How does a binder grip a surface made largely of small side chains and exposed backbone, with charged residues scattered around them? That is the problem posed by this site on a helix-turn-helix transcriptional regulator from Oceanospirillales, where alanines and glycines lie among glutamates, an aspartate and a lysine. The binder is a nanobody. All structures and outcomes here come from computed assessments of the interface, not from binding measurements.

Target sequence: MANLSYKAFRKKALEREDVQAAMEEKAEFFALRRELIRMRQEAGMTQEDIAQAIGTQKTSICRLESANSKTLPSLGMLKKYAEATGHKLNITSSPV

Starting nanobody: EVQLVESGGGVVQPGGSLRLSCAASGFSVSDNPMYWYRQAAGIERELIASILRSGDTAYVDSVKGRFTISRDNSENTMYLQMNSLRAEDTGLYYCATFVRRGGRVRFVWGQGTLVTVSS

Predicted complex (target, then binder):
């Protein structure tokens, strides 16, 4: 009884930590995509305008702005997208 | 105040060449992304060429290999060299860039210069 309860509790806690980590990673990607969309909309540009401005296809911009991708865009792509919308990409860090 | 003034449009035969100029004031052409758009009758303006602050260029497929965008920082002018012109290249050509006003980003446009390709 106690061993079964302890094992169930430990397994449940690990599963909750894994789910929480996955949710936090998704939230970071979602926040990035929201910021990209905001920059484009503020500039009054369509996805096609961005694609042409940086030399890629509209489908690539659609995928970039979608919440479904688990991978971050390259730094080079983010810089081009920001510039094409009249924005400047700045990267900063904080000491721990 | 940002101003863009296009020039160099005219009438040319198919296969001919023209060079368009976009004289800029109120900003440096090397510090801003700049764009060429064209508008044929009854159609919305389309982005056809861009030059980013880095100097990277991009073109729509229909002009790639025929048109070349460039800038001359000493003249504060952007250019569009158009070669092997076709009838479908006929239209008004605009240059554009961004300005910031009250925390918003807006395109500013020139007046446009007319290119007519006819035999």
């Amino acid at each position: 009884m106690a061993n079964l309860s302890y094992k169930a509790f430990r397994k449940k806690a690990l599963e909750r930590e894994d789910v929480q980590a996955a949710m936090e990673e998704k939230a970071e990607f979602f926040a990035l995509r929201r910021e990209l969309i905001r920059m484009r909309q503020e500039a009054g540009m369509t996805q096609e305008d961005i694609a042409q401005a940086i030399g890629t296809q509209k489908t690539s911009i659609c995928r970039l702005e979608s919440a479904n991708s688990k991978t971050l865009p390259s730094l080079g792509m983010l810089k081009k997208y920001a510039e094409a919308t009249g924005h400047k990409l700045n990267i900063t860090s904080s000491p721990v | 105040e940002v101003q863009l003034v296009e020039s160099g449009g005219g009438v040319v035969q198919p296969g001919g060449s023209l060079r368009l100029s976009c004289a800029a004031s109120g900003f440096s052409v090397s510090d801003n992304p700049m764009y060429w758009y064209r508008q044929a009758a009854g159609i919305e303006r389309e982005l056809i060429a861009s030059i980013l602050r880095s100097g990277d260029t991009a073109y729509v497929d229909s002009v790639k290999g025929r048109f070349t965008i460039s800038r001359d920082n000493s003249e504060n002018t952007m250019y569009l060299q158009m070669n092997s012109l076709r009838a479908e290249d006929t239209g008004l050509y605009y240059c554009a860039t961004f300005v910031r006003r009250g925390g918003r980003v807006r395109f500013v446009w020139g007046q446009g210069t007319l290119v007519t390709v006819s035999s």

Residues are numbered sequentially along each chain, not by an antibody scheme. At the start, the nanobody's CDR1 and CDR2 loops meet the target helix carrying K80, E83 and A84. CDR2 and the framework cover target D49, Q52 and A53, while CDR3 reaches target A43 and the stretch from A84 to H87. Each step makes one or more swaps in the running best, initially the starting nanobody.

What happens when R100H/R104H replaces two CDR3 arginines with histidines?

Prediction: Computed affinity holds about level, and the running best stays. Binder H100 keeps the arginine's hydrogen bond to the backbone of target G86, while H104 hydrogen-bonds to target E42, which R104 only grazes. Histidine appears to cover the same polar roles without adding an advantage.

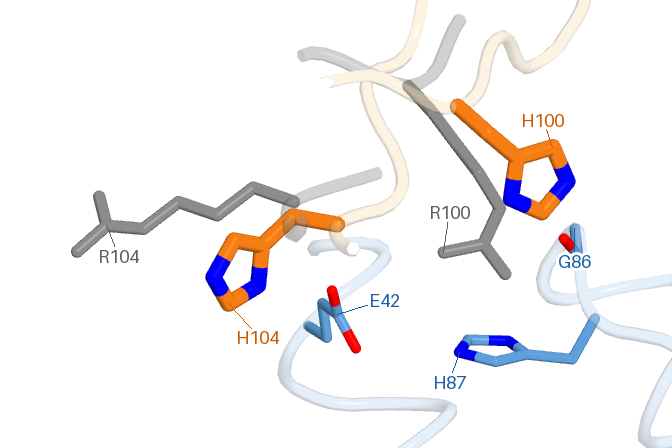
R100H/R104H is shown near target E42, G86 and H87, with old side chains gray, new ones orange and target residues blue. Here and below, any dashes link polar atoms that lie close in one sampled model; the text goes by what most predictions agree on, which may be fewer bonds.

How does F98V, which trades a CDR3 aromatic ring for a small branched side chain, fare?

Prediction: Modelled affinity rises, making this the running best. Binder V98 gives up phenylalanine's contact with target A84 but still rests against A43, T85 and G86, and binder Y35 gains contact with target M45. The smaller side chain may let the surfaces settle together.

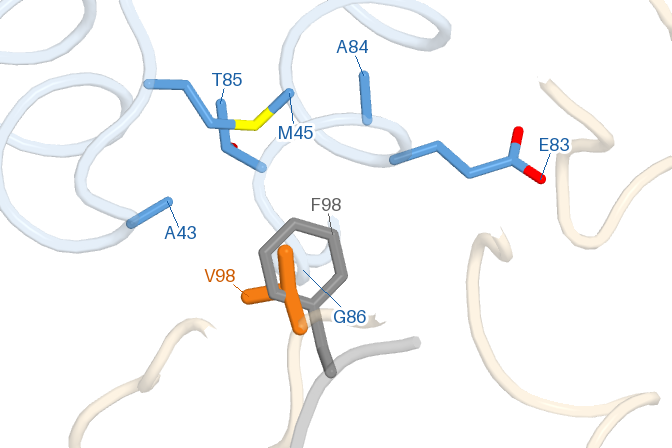
F98V is shown among target A43, M45, A84, T85 and G86.

What does L52H do in CDR2?

Prediction: Expected affinity falls sharply, so the swap is dropped. Binder L52 lies against the methyl group of target A84, and a polar ring plausibly suits that spot less well. The variant cannot be placed reliably, so its contacts are unknown.

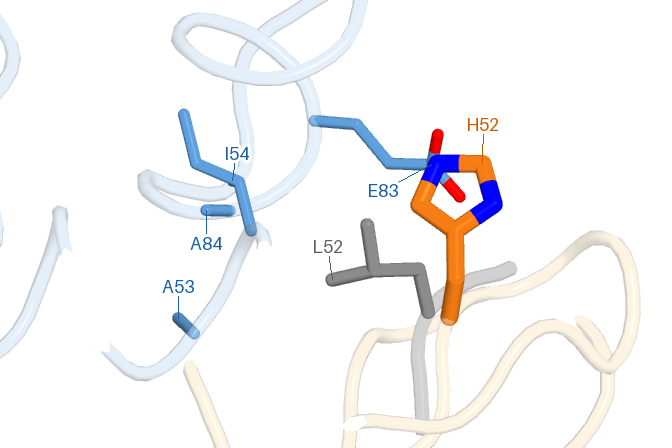
L52H is laid onto the earlier design's pose, beside target A53, I54, E83 and A84.

What follows from S50L/R104Y, which puts leucine in CDR2 and tyrosine in CDR3?

Prediction: There is a large fall in predicted affinity, and neither swap is kept. Binder S50 sits against target A53 and hydrogen-bonds to its backbone, while R104 skims target E42. No dependable pose emerges. Leucine's extra bulk and missing hydroxyl could be responsible, but the tyrosine may contribute too.

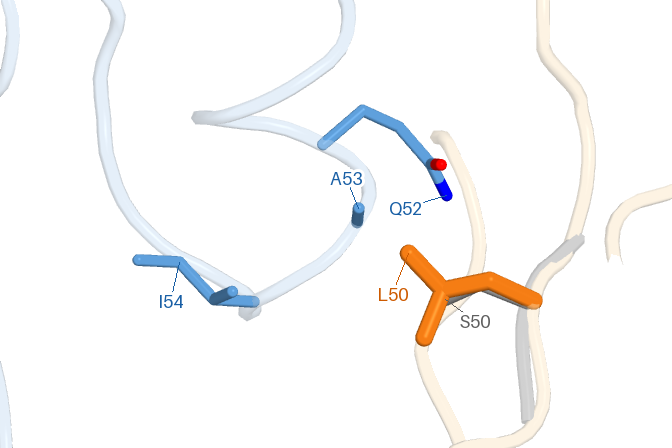
S50L is overlaid on the earlier pose, near target Q52, A53 and I54.

How does a positive charge in CDR2, through L52K, affect the design?

Prediction: Computed affinity falls steeply, and leucine stays. Lysine might seem a partner for nearby target E83, but the model finds no convincing arrangement. The likely cost is putting a charge where binder L52 makes a nonpolar contact with target A84.

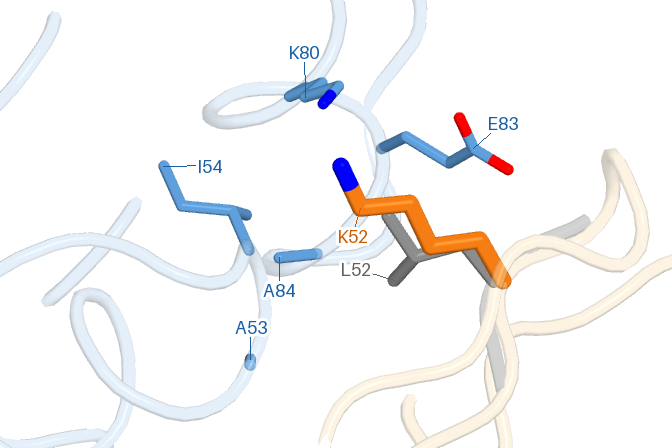
L52K is superimposed on the earlier pose, with target A53, I54, K80, E83 and A84.

What if D56S exchanges a CDR2 carboxylate for a hydroxyl?

Prediction: Modelled affinity falls far below that of the running best, which stands. Binder D56 forms a salt bridge with target K80 in the starting design but only brushes it in the running best. Charge attraction may still matter, though so light a contact hardly explains the loss, and the variant's placement is uncertain.

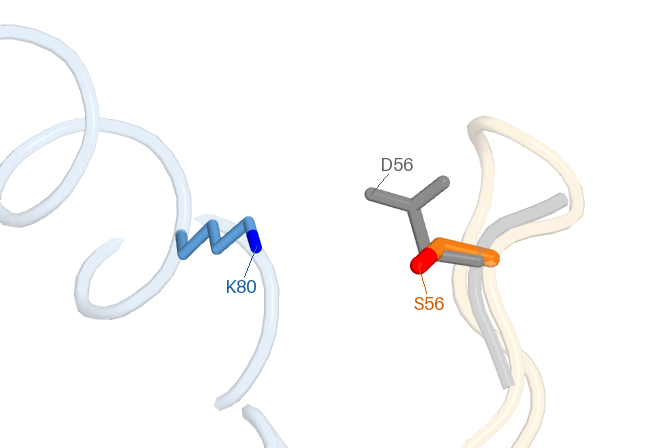
D56S is laid onto the earlier pose, opposite target K80.

Where does S54R/Y59G, enlarging one CDR2 side chain and removing another, leave the design?

Prediction: Expected affinity falls a long way, and the pair is discarded. Binder S54 and Y59 make only glancing contact with target E83 and Q52, respectively, and the variant has no trustworthy pose. Glycine might loosen the nanobody's backbone or arginine might crowd the site, but the effects cannot be separated.

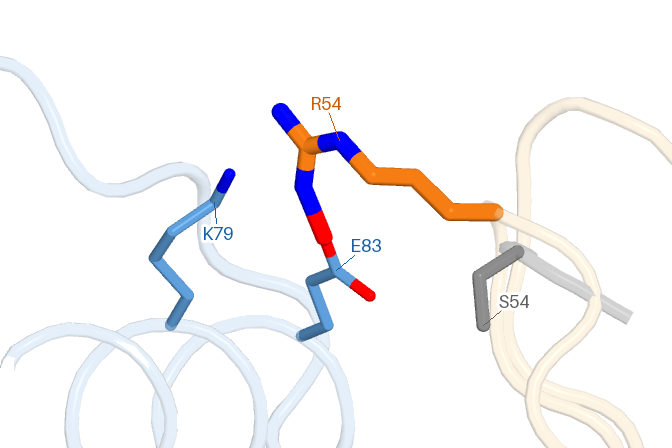
S54R is shown with target K79 and E83.

What comes of V98Q/V105Y, which replaces two CDR3 valines?

Prediction: The pair brings a steep fall in computed affinity, so both valines remain. Binder V98 nestles against target A43, T85 and G86, and V105 against target E42, A43 and H87. Larger, more polar side chains may fit these places poorly, although without a reliable pose neither swap can be singled out.

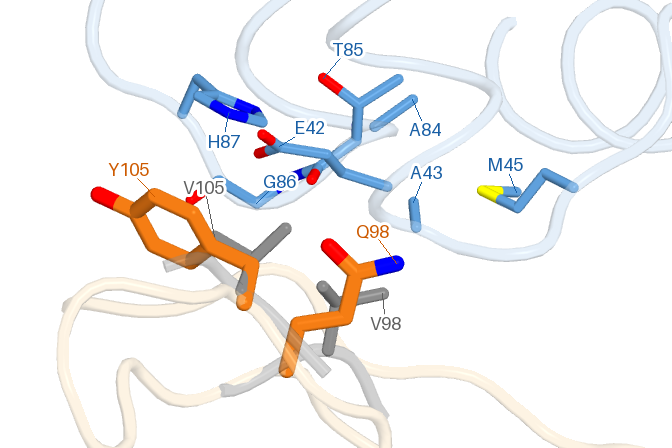
V98Q/V105Y is shown among target E42, A43, T85, G86 and H87.

How does a shorter amide, V98N, do on its own?

Prediction: Modelled affinity falls, and valine is retained. Binder N98 gains a hydrogen bond to the backbone of target A84 and still touches T85, but loses valine's contacts with A43 and G86. An amide must shed water to enter an interface, and the new bond apparently fails to repay that cost and the lost packing.

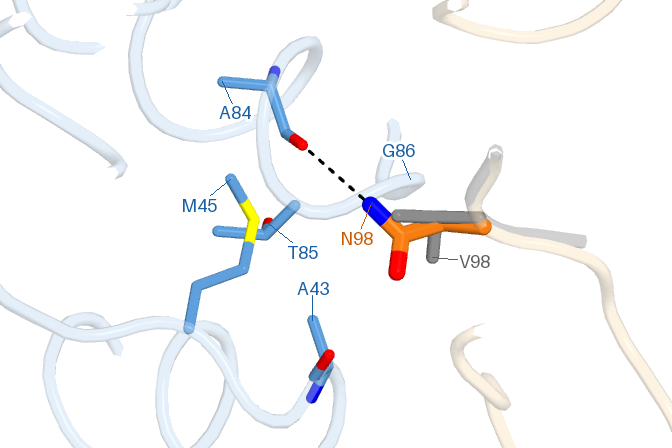
V98N is shown beside target A43, A84, T85 and G86.

What about a negative charge in CDR2, with L52D?

Prediction: Expected affinity falls heavily, and the swap is set aside. No credible pose shows what replaces the contact between binder L52 and target A84. Repulsion from target E83 is possible, but histidine and lysine also fare badly, so losing a nonpolar side chain is the simpler inference.

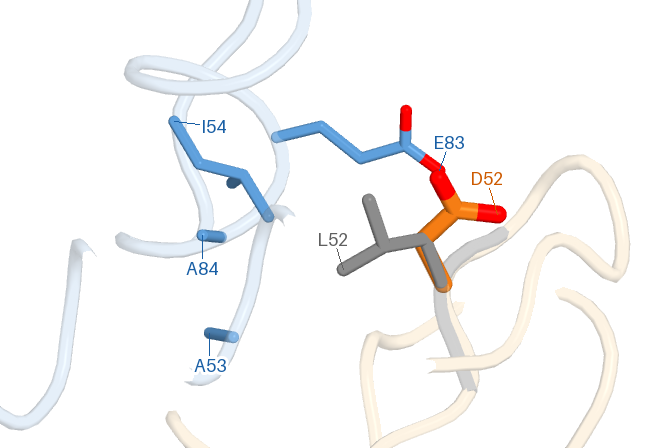
L52D is overlaid on the earlier pose, near target A53, I54, E83 and A84.

What is the effect of Y59E, an acid in place of a CDR2 aromatic ring?

Prediction: Computed affinity falls sharply, so tyrosine stays. Binder Y59 only just reaches target Q52, and the variant's position is unresolved, so the contacts do not explain the result. Since the earlier pair containing Y59G also does poorly, the ring may help support the nanobody's own binding surface.

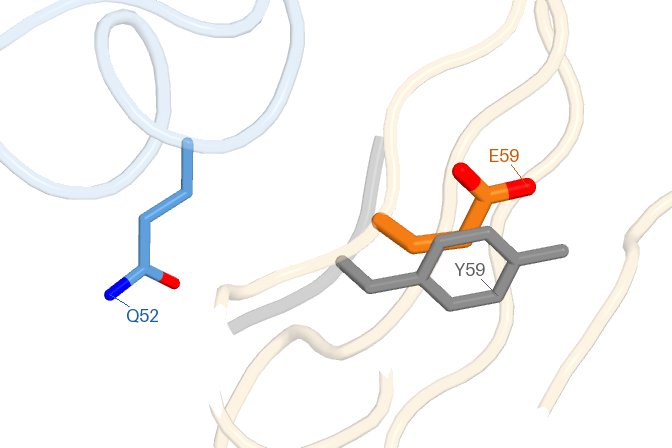
Y59E is shown next to target Q52.

How does the design respond to S54V/D56N in CDR2?

Prediction: Its modelled affinity falls, and the running best is unchanged. Binder V54 and N56 remain at the fringes of target E83 and K80, much like the residues they replace. Losing the negative charge near K80 would fit the D56S result too, but the valine could share the blame.

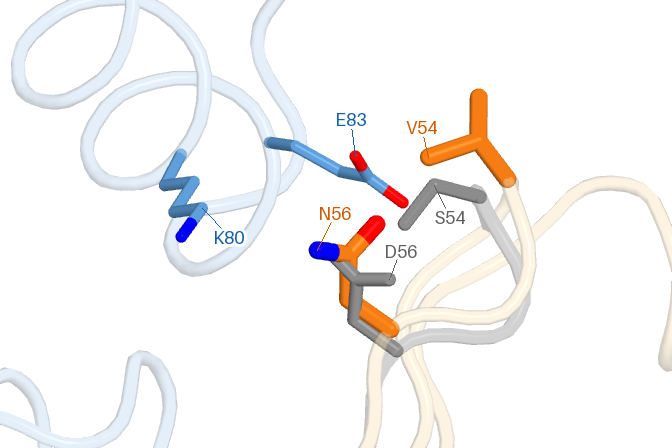
S54V/D56N is shown with target K80 and E83.

What happens when R53T shortens a CDR2 side chain and removes its charge?

Prediction: Expected affinity rises, and R53T joins F98V in the running best. Binder residue 53 has only marginal contact with target E83 before and after, so the contacts offer no clear reason. Perhaps compact threonine is easier to accommodate than a flexible arginine that forms no salt bridge.

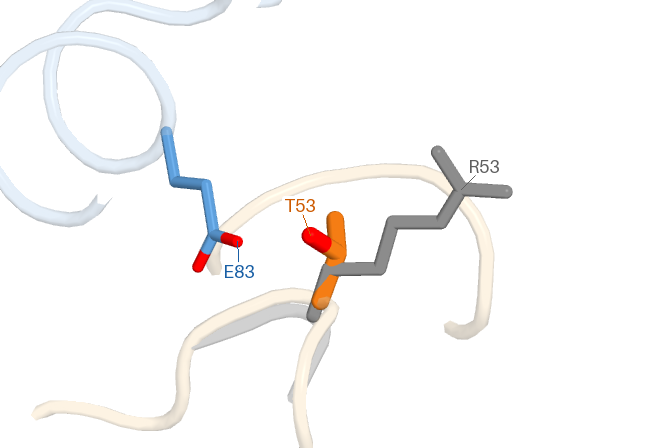
R53T is shown beside target E83.

With T53 in the nanobody, what does V98N do?

Prediction: The fall in predicted affinity is large, and V98 stays. Asparagine again bonds to the backbone of target A84 and touches T85 while losing A43 and G86. This time binder P33 also loses its packing against target A84, and binder Y37 against target D49, suggesting that the disturbance spreads across the interface.

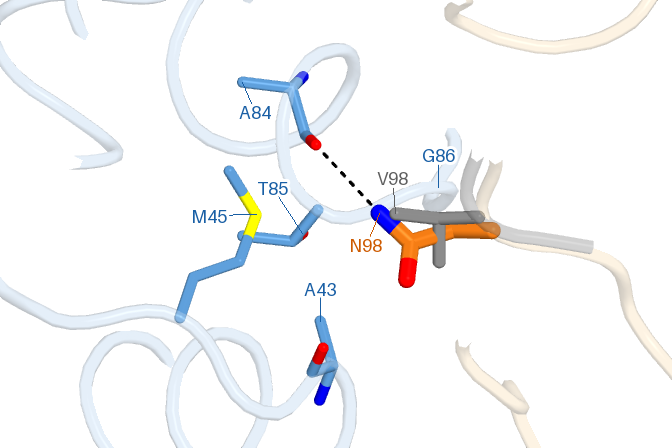
V98N is shown among target A43, M45, A84, T85 and G86.

How does S50N/R104E, an amide in CDR2 with a charge reversal in CDR3, turn out?

Prediction: Computed affinity falls steeply, and neither swap carries forward. In the running best, binder R104 now forms a salt bridge with target E42, which glutamate would be expected to repel. Asparagine may also disturb the fit of binder S50 against target A53 and its backbone. The modelled complex is too uncertain to decide between these.

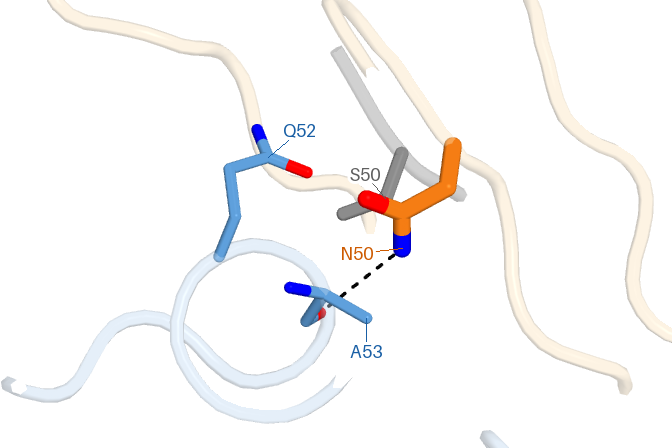
S50N is shown near target Q52 and A53.

What results from P33Y/S54K, with longer side chains in CDR1 and CDR2?

Prediction: Modelled affinity falls by a wide margin, and the pair is left behind. Binder P33 rests on target A84, and S54 now hydrogen-bonds to target E83. Bulkier replacements could disrupt either close approach, but the variant yields no dependable arrangement to inspect.

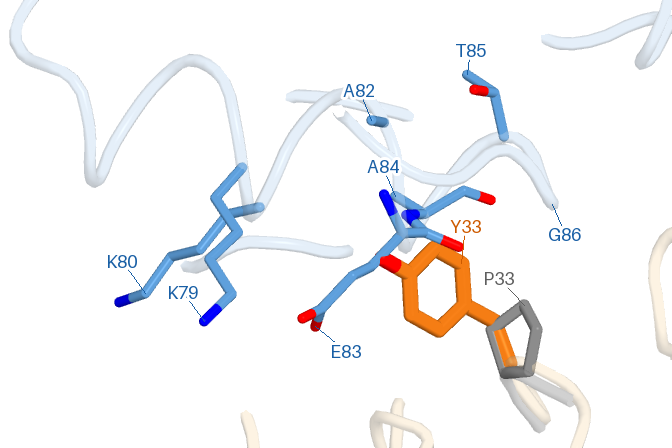
P33Y is laid onto the earlier pose, near target K80, E83, A84 and G86.

What does proline do in CDR3 when introduced by R104P?

Prediction: Expected affinity is essentially unchanged, and the running best keeps arginine. The salt bridge to target E42 gives way to simple packing, while binder V105 loses its backbone hydrogen bond to E42 and its contact with target G86. The salt bridge therefore seems dispensable, as charge pairs exposed to water often are.

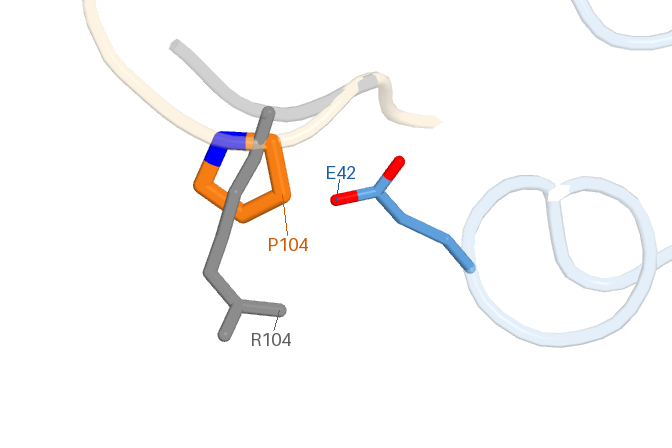
R104P is shown against target E42.

How does V98P/F107P, placing two prolines in CDR3, compare?

Prediction: Computed affinity rises, and both swaps enter the running best. Binder P98 keeps valine's contacts with target A43, T85 and G86, while P107 retains target A43 but loses M45. In CDR2, L52 now leans on target E83, and T53 hydrogen-bonds to it through both backbone and side chain. Meanwhile binder L52, V60 and V105 lose contact with target K80, Q52 and G86, respectively. A stiffer CDR3 may seat the nanobody more favorably, though neither proline can be credited alone.

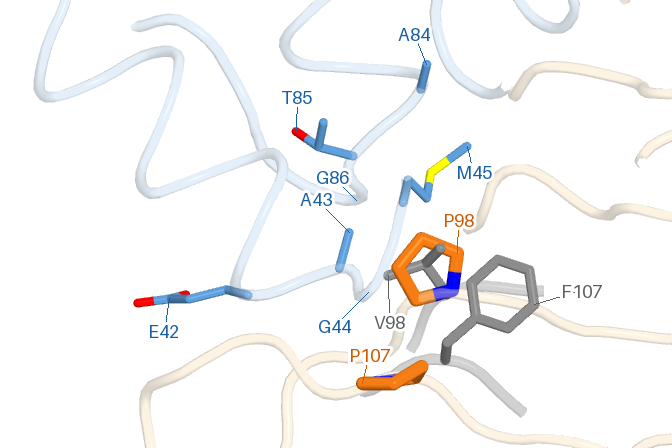
V98P/F107P is shown with target A43, M45, T85 and G86.

What happens with P33T/S50N, which puts a hydroxyl in CDR1 and an amide in CDR2?

Prediction: Modelled affinity falls, so the pair is not adopted. Binder N50 preserves serine's packing and hydrogen bond with target A53. Binder T33 trades proline's contacts with target A84 and G86 for a hydrogen bond to the backbone of E83, and binder T53 loses its own backbone bond to E83. The contact changes point toward P33T, but the step does not isolate it.

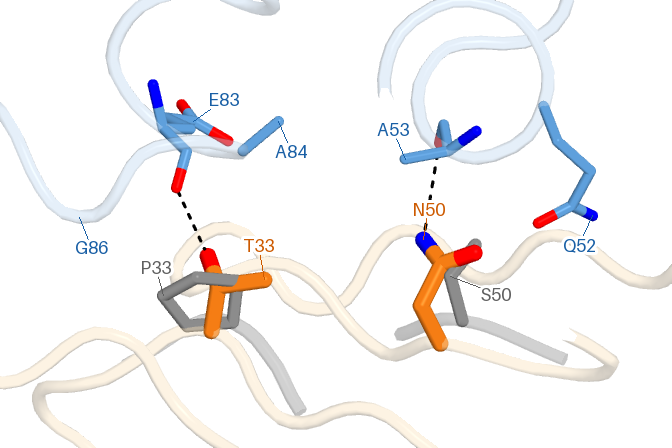
P33T/S50N is shown among target Q52, A53, E83, A84 and G86.

The best design overall carries R53T/F98P/F107P relative to the start. Its predicted affinity is far higher than the starting nanobody's, and its interface is modelled with confidence.

Final nanobody: EVQLVESGGGVVQPGGSLRLSCAASGFSVSDNPMYWYRQAAGIERELIASILTSGDTAYVDSVKGRFTISRDNSENTMYLQMNSLRAEDTGLYYCATPVRRGGRVRPVWGQGTLVTVSS

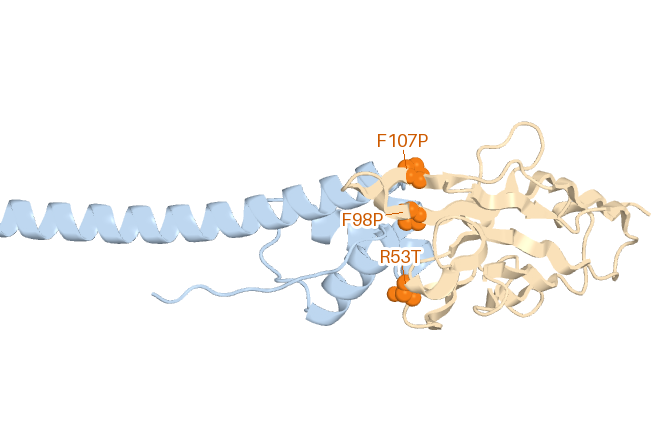
The whole final complex is shown with the target pale blue, the binder pale orange and the side chains that differ from the start as orange spheres.

Against this target, the predictions favor compact nonpolar side chains over the small residues, with hydrogen bonds around them. Binder position 98 does best with valine, or proline alongside P107, against target A43, T85 and G86. Nearby, binder V105 covers target A43 and H87, and P33 covers target A84 and G86. At binder position 52, leucine against target E83 and A84 is strongly preferred to every polar or charged replacement tried.

The favored polar contacts come largely from hydroxyl-bearing residues. Binder T53 and S54 hydrogen-bond to target E83, S50 and Y35 to the backbones of target A53 and A84, and Y37 to target D49, although Y35 and Y37 are never varied. The predictions also favor keeping binder D56 and Y59 despite their modest contacts, whereas position 104 tolerates histidine or proline. They argue against an aromatic ring or an amide at binder position 98 and, less certainly because those swaps come in pairs, against replacing P33 or enlarging S50, S54 or V105. On this surface, a hydrogen bond gained at the expense of close packing is predicted to be a poor trade.